# A minibinder against the strands and loops of a YCII-related domain

The binder covered a surface of beta strands and adjoining loops on a YCII-related domain-containing protein from an Alphaproteobacteria bacterium. That surface mixed aromatic rings with basic side chains on the strands and acidic ones in the loops.

Target sequence: MYVLFGVKTDDIEEANKWLEELLCERSQGRHNEYVGEYYKFGGFSGETVKLCSGTTEDEEGDYPTDEDHPDWALLVFLDDTAEDSARLKALEARPDRFEKLRANRYEDDERDGS

Starting minibinder, 67 residues: SKEAVKRLKEIIEENIDYLFSLLPLKSKLEELKKFIQQFAKENGISQEDLETIFDMIQMRIHREYLR

Folding the sequences together gives this model.
């Protein structure tokens, strides 16, 4: 599934420290042309956690990274996440720092068969 | 190489609307992963660049599809 959290700080370096401590993992600083700079936990296969700006900048201007949640300075994306994920549970255990904004299951969820 | 990465990004963008219509399906996301992995192998794209491209796709899924 996909899960989105808002972060209760506007300082990305503070948020990254919060995540590294909470997950007991070191992040990688990364860049792509879609969101700019971000911090990533995990690799190509399986679950990932990505901390990025809630504002996306391009040549046309600035716009919300998530249009349904435009007021968040920082967002955390969980991708390819199981319901029993340790990372997901850790984030859910800190609502004072991370607010769950959305959770989406795949339409062809493995429980239904495809 | 940078040229191969640019070509892969172009292929993705040329097909982006079609790809987004499929991405809510886990089976289709796995097919996309296999495609970009095979493309990277055939064209000498580094694992780092492959992951950068896939990260971008996943973040666009959140923005474009999962609203």
């Amino acid at each position: 599934m996909y899960v989105l959290f808002g972060v209760k700080t506007d300082d990305i370096e503070e948020a990254n420290k919060w995540l590294e401590e909470l997950l007991c993992e070191r992040s990688q600083g990364r860049h792509n042309e879609y969101v700019g700079e971000y911090y990533k936990f995990g690799g190509f296969s399986g679950e990932t956690v990505k901390l990025c700006s809630g504002t996306t900048e391009d040549e046309e201007g600035d716009y919300p990274t998530d249009e349904d949640h435009p007021d968040w300075a920082l967002l955390v994306f969980l991708d390819d996440t199981a319901e029993d994920s340790a990372r997901l549970k850790a984030l859910e255990a800190r609502p004072d720092r991370f607010e769950k904004l959305r959770a989406n299951r795949y339409e062809d969820d493995e429980r239904d068969g495809s | 190489s940078k040229e191969a990465v640019k070509r892969l990004k172009e292929i993705i963008e040329e097909n982006i609307d079609y790809l987004f219509s499929l991405l809510p399906l886990k089976s289709k996301l796995e097919e996309l992963k296999k495609f970009i992995q095979q493309f990277a192998k055939e064209n000498g794209i580094s694992q780092e660049d492959l992951e950068t491209i896939f990260d971008m796709i996943q973040m666009r899924i959140h923005r474009e599809y999962l609203r």

All structures and binding changes here were computed, not measured. Mutations were made only in the binder, and each variant was built on and compared with the reference, the best design up to that point.

## Helix 3 and the target's strands

K33->S/E51->L/R63->K sent predicted binding sharply down. In the reference, K33 had paired with target D80, E51 had formed salt bridges with target R30 and K40, and R63 had hydrogen-bonded to target Y34 and Y63. The variant could not be placed reliably on the target. Serine and leucine cannot form salt bridges, so lost charge pairing was a plausible cause.

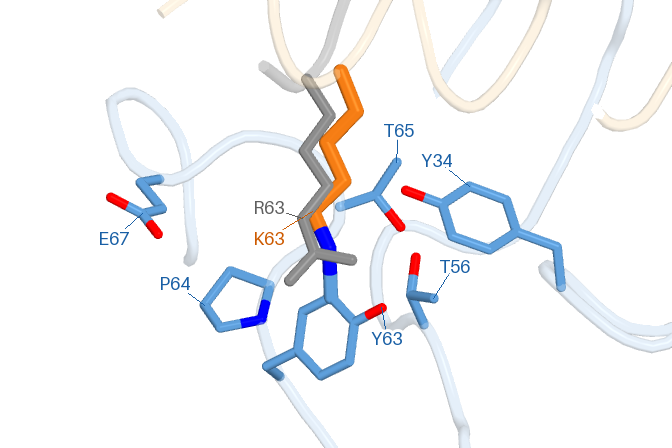
R63->K near target Y34, Y63 and T65, with the old side chain in gray, the new one in orange and target residues in blue. Each close-up shows one of several predicted models, with close polar atoms joined by dashes; only those that persist from model to model count as bonds in the text.

What I36->L/R63->N did was leave predicted binding about as it was, and the reference stood. On helix 2, leucine only grazed target F44, against which isoleucine had packed. N63 kept a hydrogen bond to target Y34 and exchanged contact with target Y63 for a bond to the backbone of target T65. A short amide seemed an adequate substitute for arginine here.

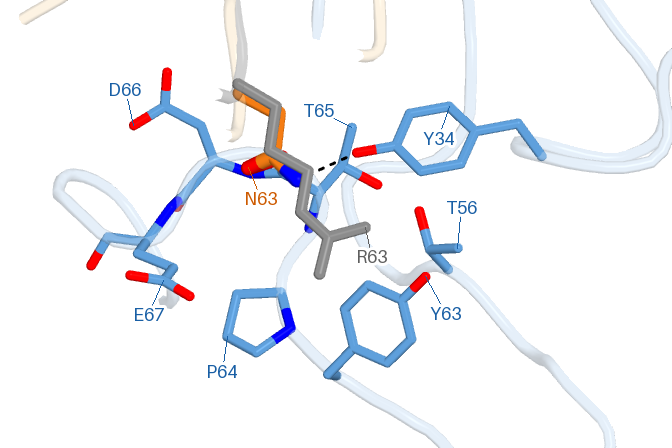
R63->N among target Y34, Y63, P64 and T65.

For the P24->E/E51->P/L66->E variant, predicted affinity fell steeply. P24 had shared a backbone hydrogen bond with target E107, and L66 had rested against target Y2 and N104. No dependable complex emerged. Proline would remove the salt bridges of E51 and could distort helix 3, while both new glutamates would lie near acidic target loops.

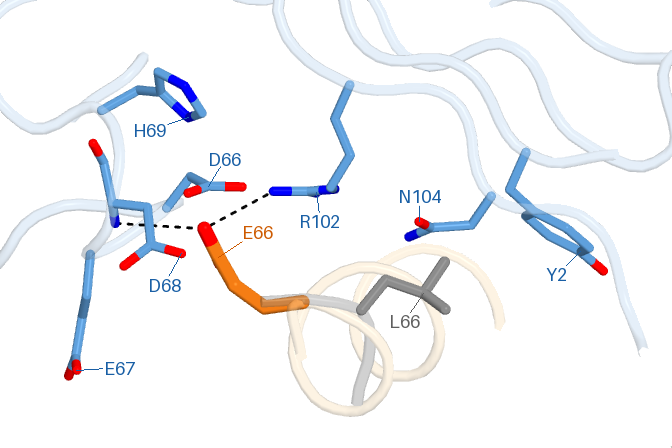
L66->E beside target Y2, E67, R102 and N104.

The computed verdict on P24->R/R63->N was steady binding, and neither mutation was kept. R24 preserved the backbone bond to target E107 and added a salt bridge to it. N63 again bonded to target Y34 and T65, while L66 lost its backbone bond to target R102. The added charge pair brought no evident net gain, perhaps because water competes well for such groups.

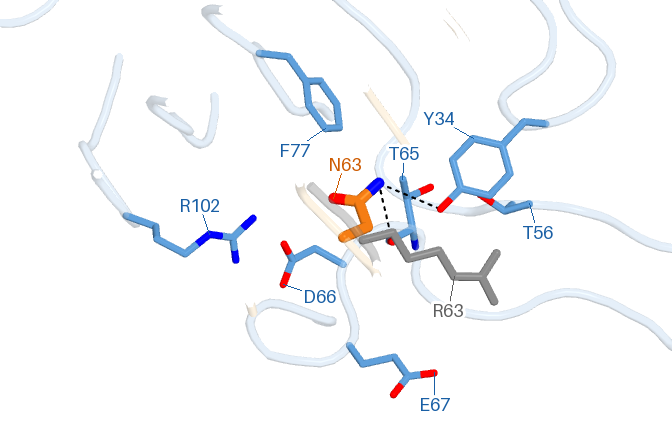
R63->N with target Y34, T65 and F77.

For this binder, K26->I/R60->T/H62->K was predicted to hinder binding severely. K26 had lain against target Y106, and R60 against target Y34. H62 had packed with target Y2 and F77 while hydrogen-bonding to target D79. The variant's placement was too uncertain to read new contacts, but lysine may have been a poor replacement for a ring that was both flat and polar.

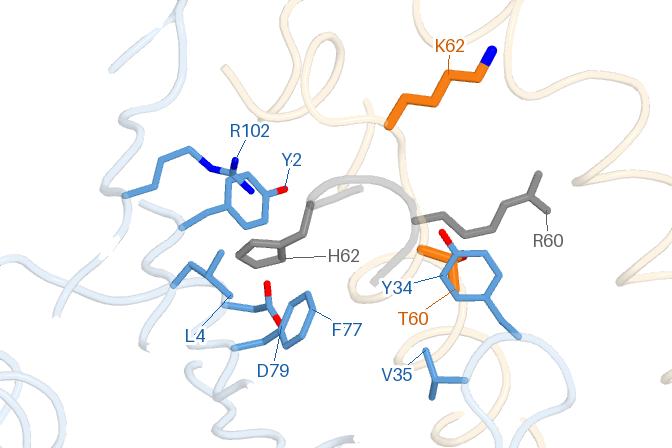
H62->K and R60->T, laid onto the reference pose, near target Y2, Y34, F77 and D79.

The modelled interaction of the E51->Y/R67->L variant lost strength against the reference. Y51 still touched target F44 but gave up the salt bridges to target R30 and K40. L67 replaced a salt bridge to target E67 with a backbone hydrogen bond to target N104, and K33 also parted from target D80. The remaining packing apparently could not make up for the lost charge pairs.

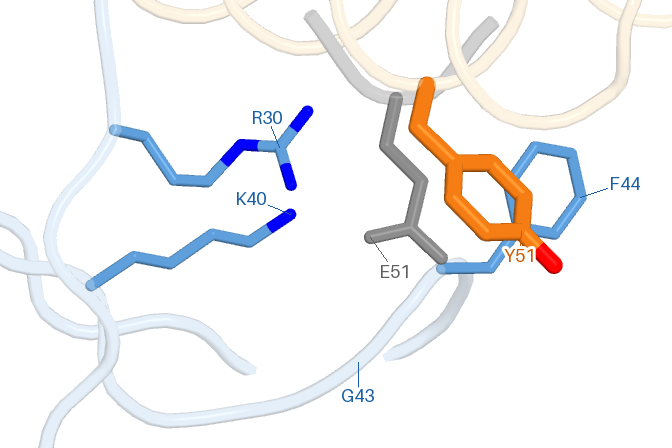
E51->Y beside target R30, K40, G43 and F44.

With E51->K/M56->E/Y65->F, predicted binding went far down. No trustworthy pose was found, so only the old contacts offered clues. K51 would face the like charges of target R30 and K40, E56 would put a charge where methionine had packed against target Y34, and F65 lacked the hydroxyl for hydrogen bonding to target E107.

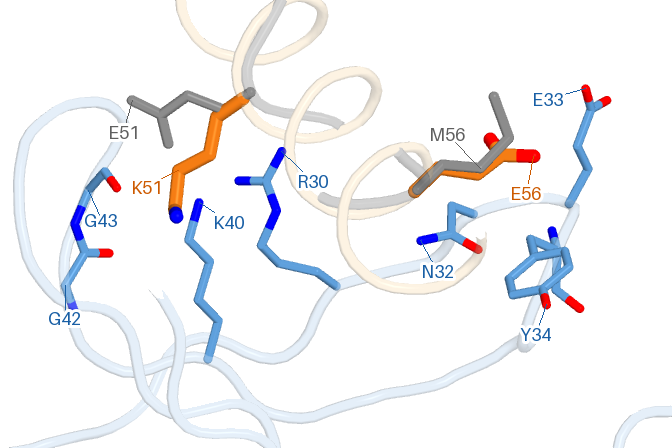
E51->K and M56->E, superimposed on the reference pose, near target R30, Y34 and K40.

The effect of P24->M/D55->Y/R63->Q was to reduce predicted binding greatly. The reference's D55 had paired with target R30, K40 and K50 and hydrogen-bonded to target Y38, whereas the variant had no well-defined position on the target. Since binder positions 24 and 63 had tolerated other substitutions, the bulky, uncharged tyrosine in this basic cluster was the likeliest cause.

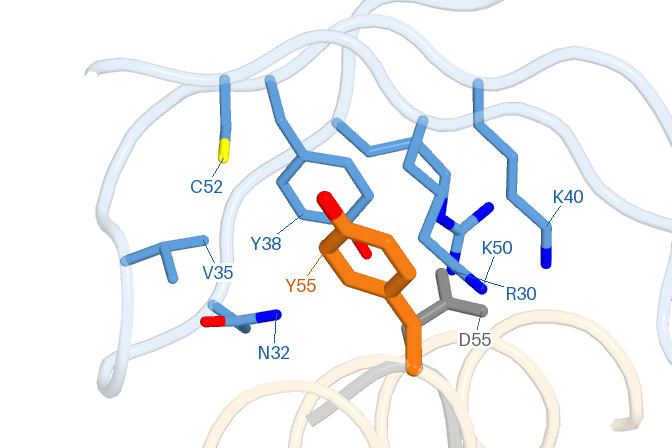
D55->Y, laid onto the reference pose, among target R30, Y38, K40 and K50.

## Around the target's chain ends

For the L23->G/L25->S/I61->V variant, predicted affinity rose, and it became the reference. L25 had leaned on target D108, while S25 hydrogen-bonded to target D109, plausibly a better match for an acidic loop. Position 23 made only glancing contact either way, and V61 kept isoleucine's packing against target Y2. P24 and Q58 both gained contact with that tyrosine, Q58 moving its hydrogen bond there from target K50. Smaller side chains may have let the region settle, though no single mutation could be credited.

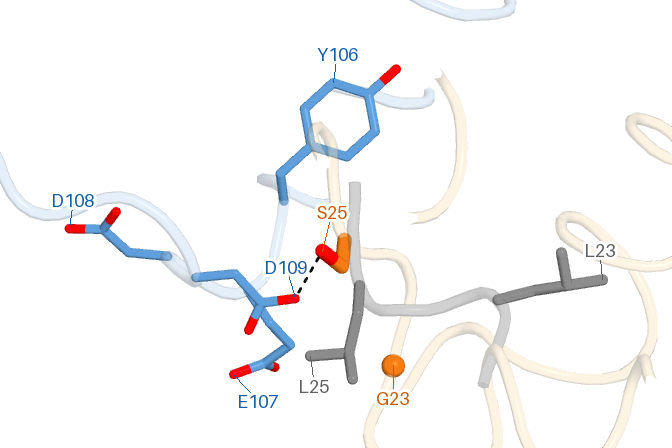
L25->S and L23->G along target Y106, E107, D108 and D109.

The verdict on S25->F/M59->Y was much worse predicted binding. F25 traded serine's hydrogen bond for packing against target Y106. Y59 kept methionine's contacts with target Y34, V35 and F77 and also reached target K50 and C52. However, P24 lost its packing against target Y2 and its backbone bond to target E107, and L29 left target Y106. The larger rings may have gained contacts at their neighbors' expense.

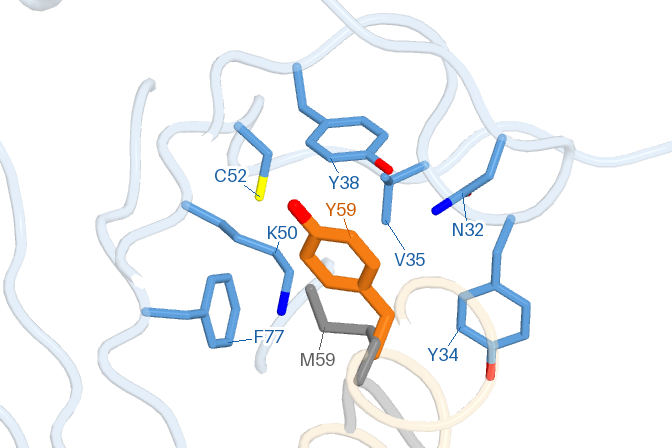
M59->Y among target Y34, V35, K50, C52 and F77.

Q37->Y/H62->R/L66->N hindered binding in the prediction. Y37 lay against target F44 as glutamine had. R62 formed a salt bridge with target D79 and a hydrogen bond to target Y106, but lost histidine's contacts with target F77, L78 and R102. N66 touched target R102 instead of target Y2 and N104. The new polar bonds seemed not to repay the lost aromatic packing.

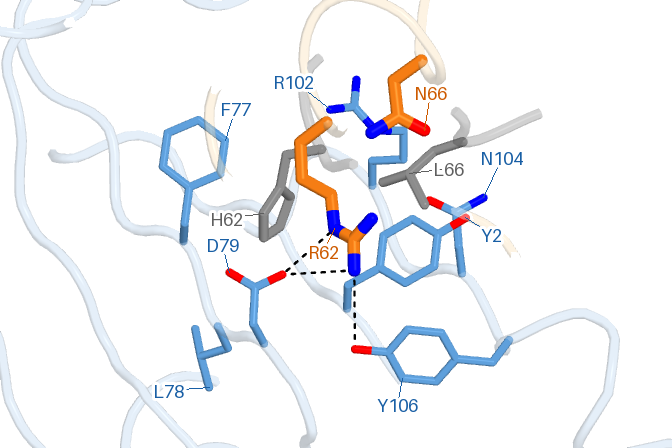
H62->R and L66->N near target Y2, F77, D79, R102 and N104.

## The target's F44 loop and the polar sites around it

The interaction made by the E48->Q/L50->Y variant was predicted to be weaker than the reference's. Q48 merely rested against target R30, where E48 had made a backbone hydrogen bond. Y50 kept leucine's contact with target F44, but I36 lost touch with that ring, E51 lost its bridge to target K40, and T52 its bond to target R30. Tyrosine may have crowded this corner.

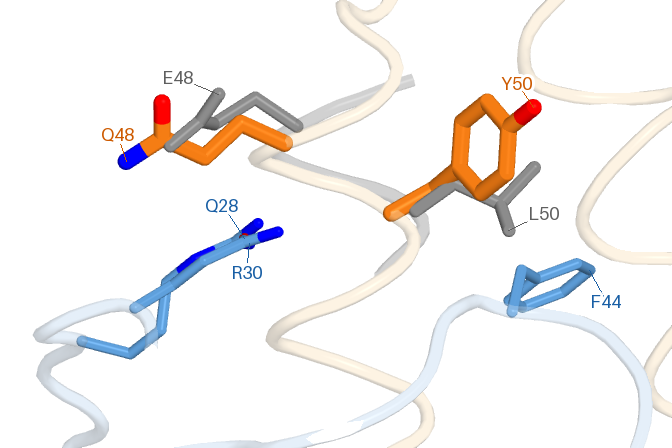
E48->Q and L50->Y with target Q28, R30 and F44.

With E48->L/Q58->N, expected binding went down. L48 likewise exchanged the backbone bond to target R30 for simple packing, while N58 retained glutamine's contacts with target Y2 and D79. Elsewhere, K33 and I36 came away from target F44, and P24 from target Y2. The local changes did not clearly explain those wider losses.

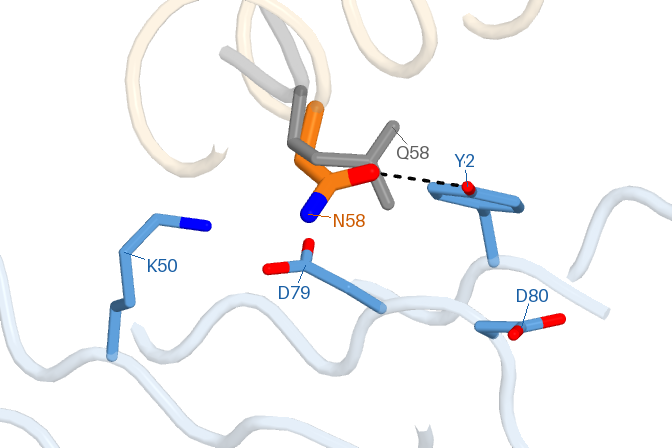
Q58->N near target Y2, K50, D79 and D80.

What K26->R/I36->K did was cut predicted binding drastically. R26 stayed against target Y106 but bridged to target D109 instead of target D80. K36 made no lasting contact where isoleucine had packed against target F44, and Q58 and M59 lost hold of target Y2 and F77, respectively. Leucine had been tolerated at position 36 despite scant contact, so the added charge or the shifted bridge may have mattered more than the lost packing.

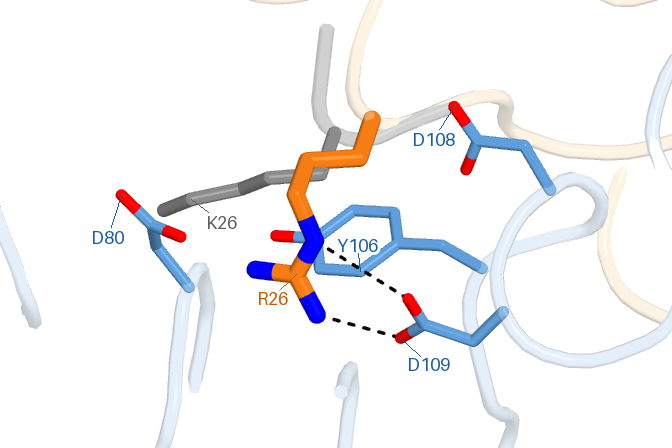
K26->R among target D80, Y106, D108 and D109.

For the F54->Q/D55->R/L66->S variant, computed affinity fell far below the reference's. F54 had packed against target F44, D55 had paired with target R30 and K40, and L66 had touched target Y2 and N104. No reliable arrangement of the chains was obtained. Reversing a charge at the basic cluster while making both hydrophobic residues polar probably harmed several sites at once.

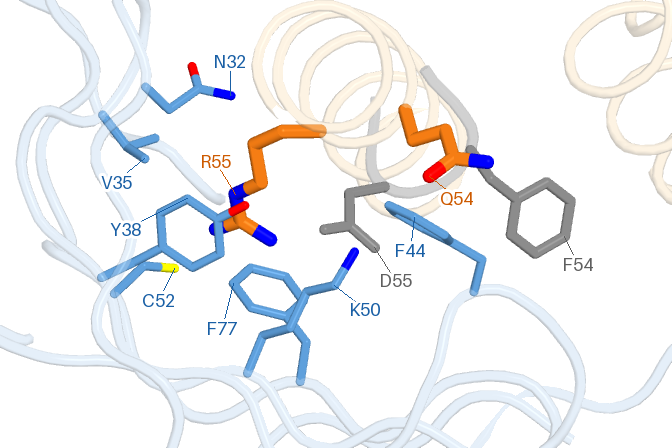
D55->R and F54->Q near target Y38, F44 and K50.

The modelled verdict on L50->P/H62->K was greatly worsened binding. P50 scarcely reached target F44, leucine's former partner, and may have strained helix 3. K62 kept contact with target Y2 and F77 and bridged to target D79, but lost the hydrogen bonds to target L78 and R102. P24 also lost contacts with target Y2 and E107, and K26 with target Y106, suggesting a broader shift.

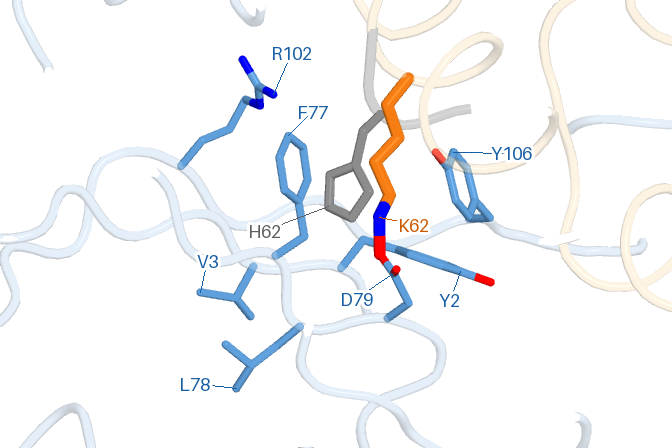
H62->K among target Y2, F77, L78, D79 and R102.

For this binder, I36->M/F54->M helped predicted binding, and both mutations joined the reference. Each methionine packed against target F44, as its predecessor had, and E51 gained contact with target G43. So small a change in contacts did not explain the gain. Flexible, nonpolar methionines may have fitted the ring more closely, but neither was tested alone.

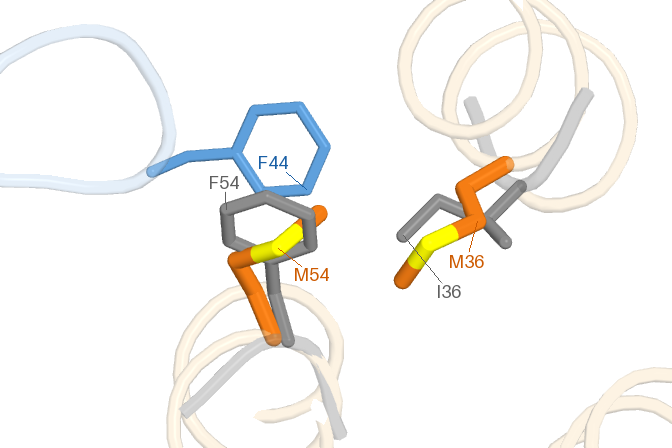
I36->M and F54->M around target F44.

The predicted interaction of the Q37->R/E51->Y/R67->K variant lost a great deal of strength against the reference. R37 gave up glutamine's contact with target F44, and K67 found no steady partner where arginine had only brushed target E67 and D68. Y51 again touched target F44 without bridging to target R30 or K40. New salt bridges from K9 to target E33 and from D55 to target K50 apparently did not compensate.

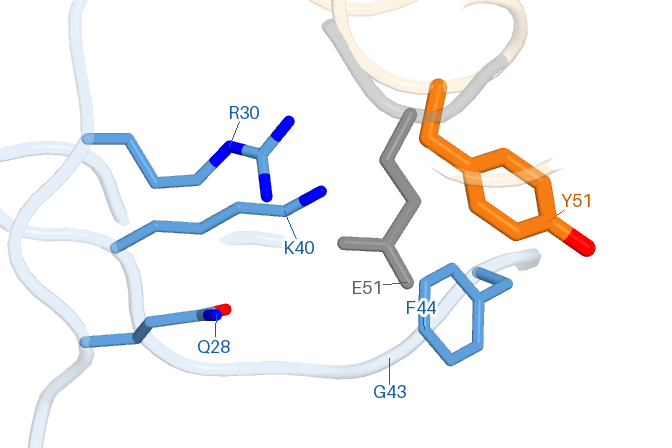
E51->Y near target Q28, R30, K40 and F44.

## The interface as a whole

The best design carried L23->G/L25->S/I36->M/F54->M/I61->V. Its interface was modelled with confidence, and its predicted binding was far better than the starting design's.

Final sequence: SKEAVKRLKEIIEENIDYLFSLGPSKSKLEELKKFMQQFAKENGISQEDLETIMDMIQMRVHREYLR

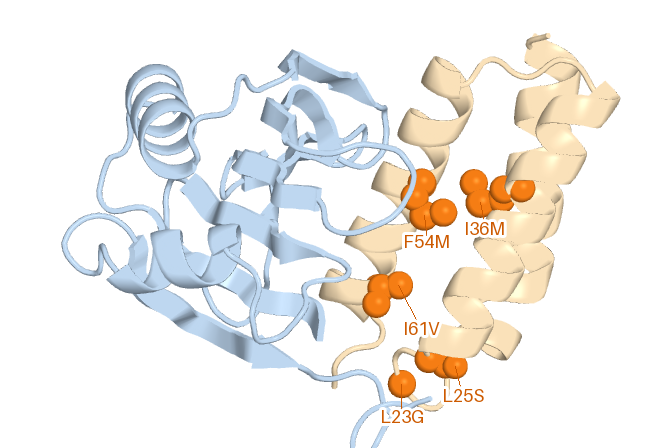
The whole final complex, with the target in pale blue, the binder in pale orange and side chains that differ from the start as orange spheres.

The predictions favored acidic side chains at binder positions 51 and 55, facing target R30 and K40, and histidine at 62, where it combined packing against target Y2 and F77 with hydrogen bonds to target L78 and D79. Every variant that replaced one of these fared worse, although always alongside other mutations. Around target F44, the preference was for nonpolar side chains, with methionines at binder positions 36 and 54 and leucine retained at 50. Near the target's chain ends, the small G23, S25 and V61 were favored as a set, while M59 and L66 supplied hydrophobic packing on the strands. Binder position 63 accepted either arginine or asparagine.

The predictions argued against removing or reversing the charges facing the basic cluster, putting proline in helix 3, adding positive charge beside target F44, and introducing bulky rings that gained contacts while their neighbors lost them.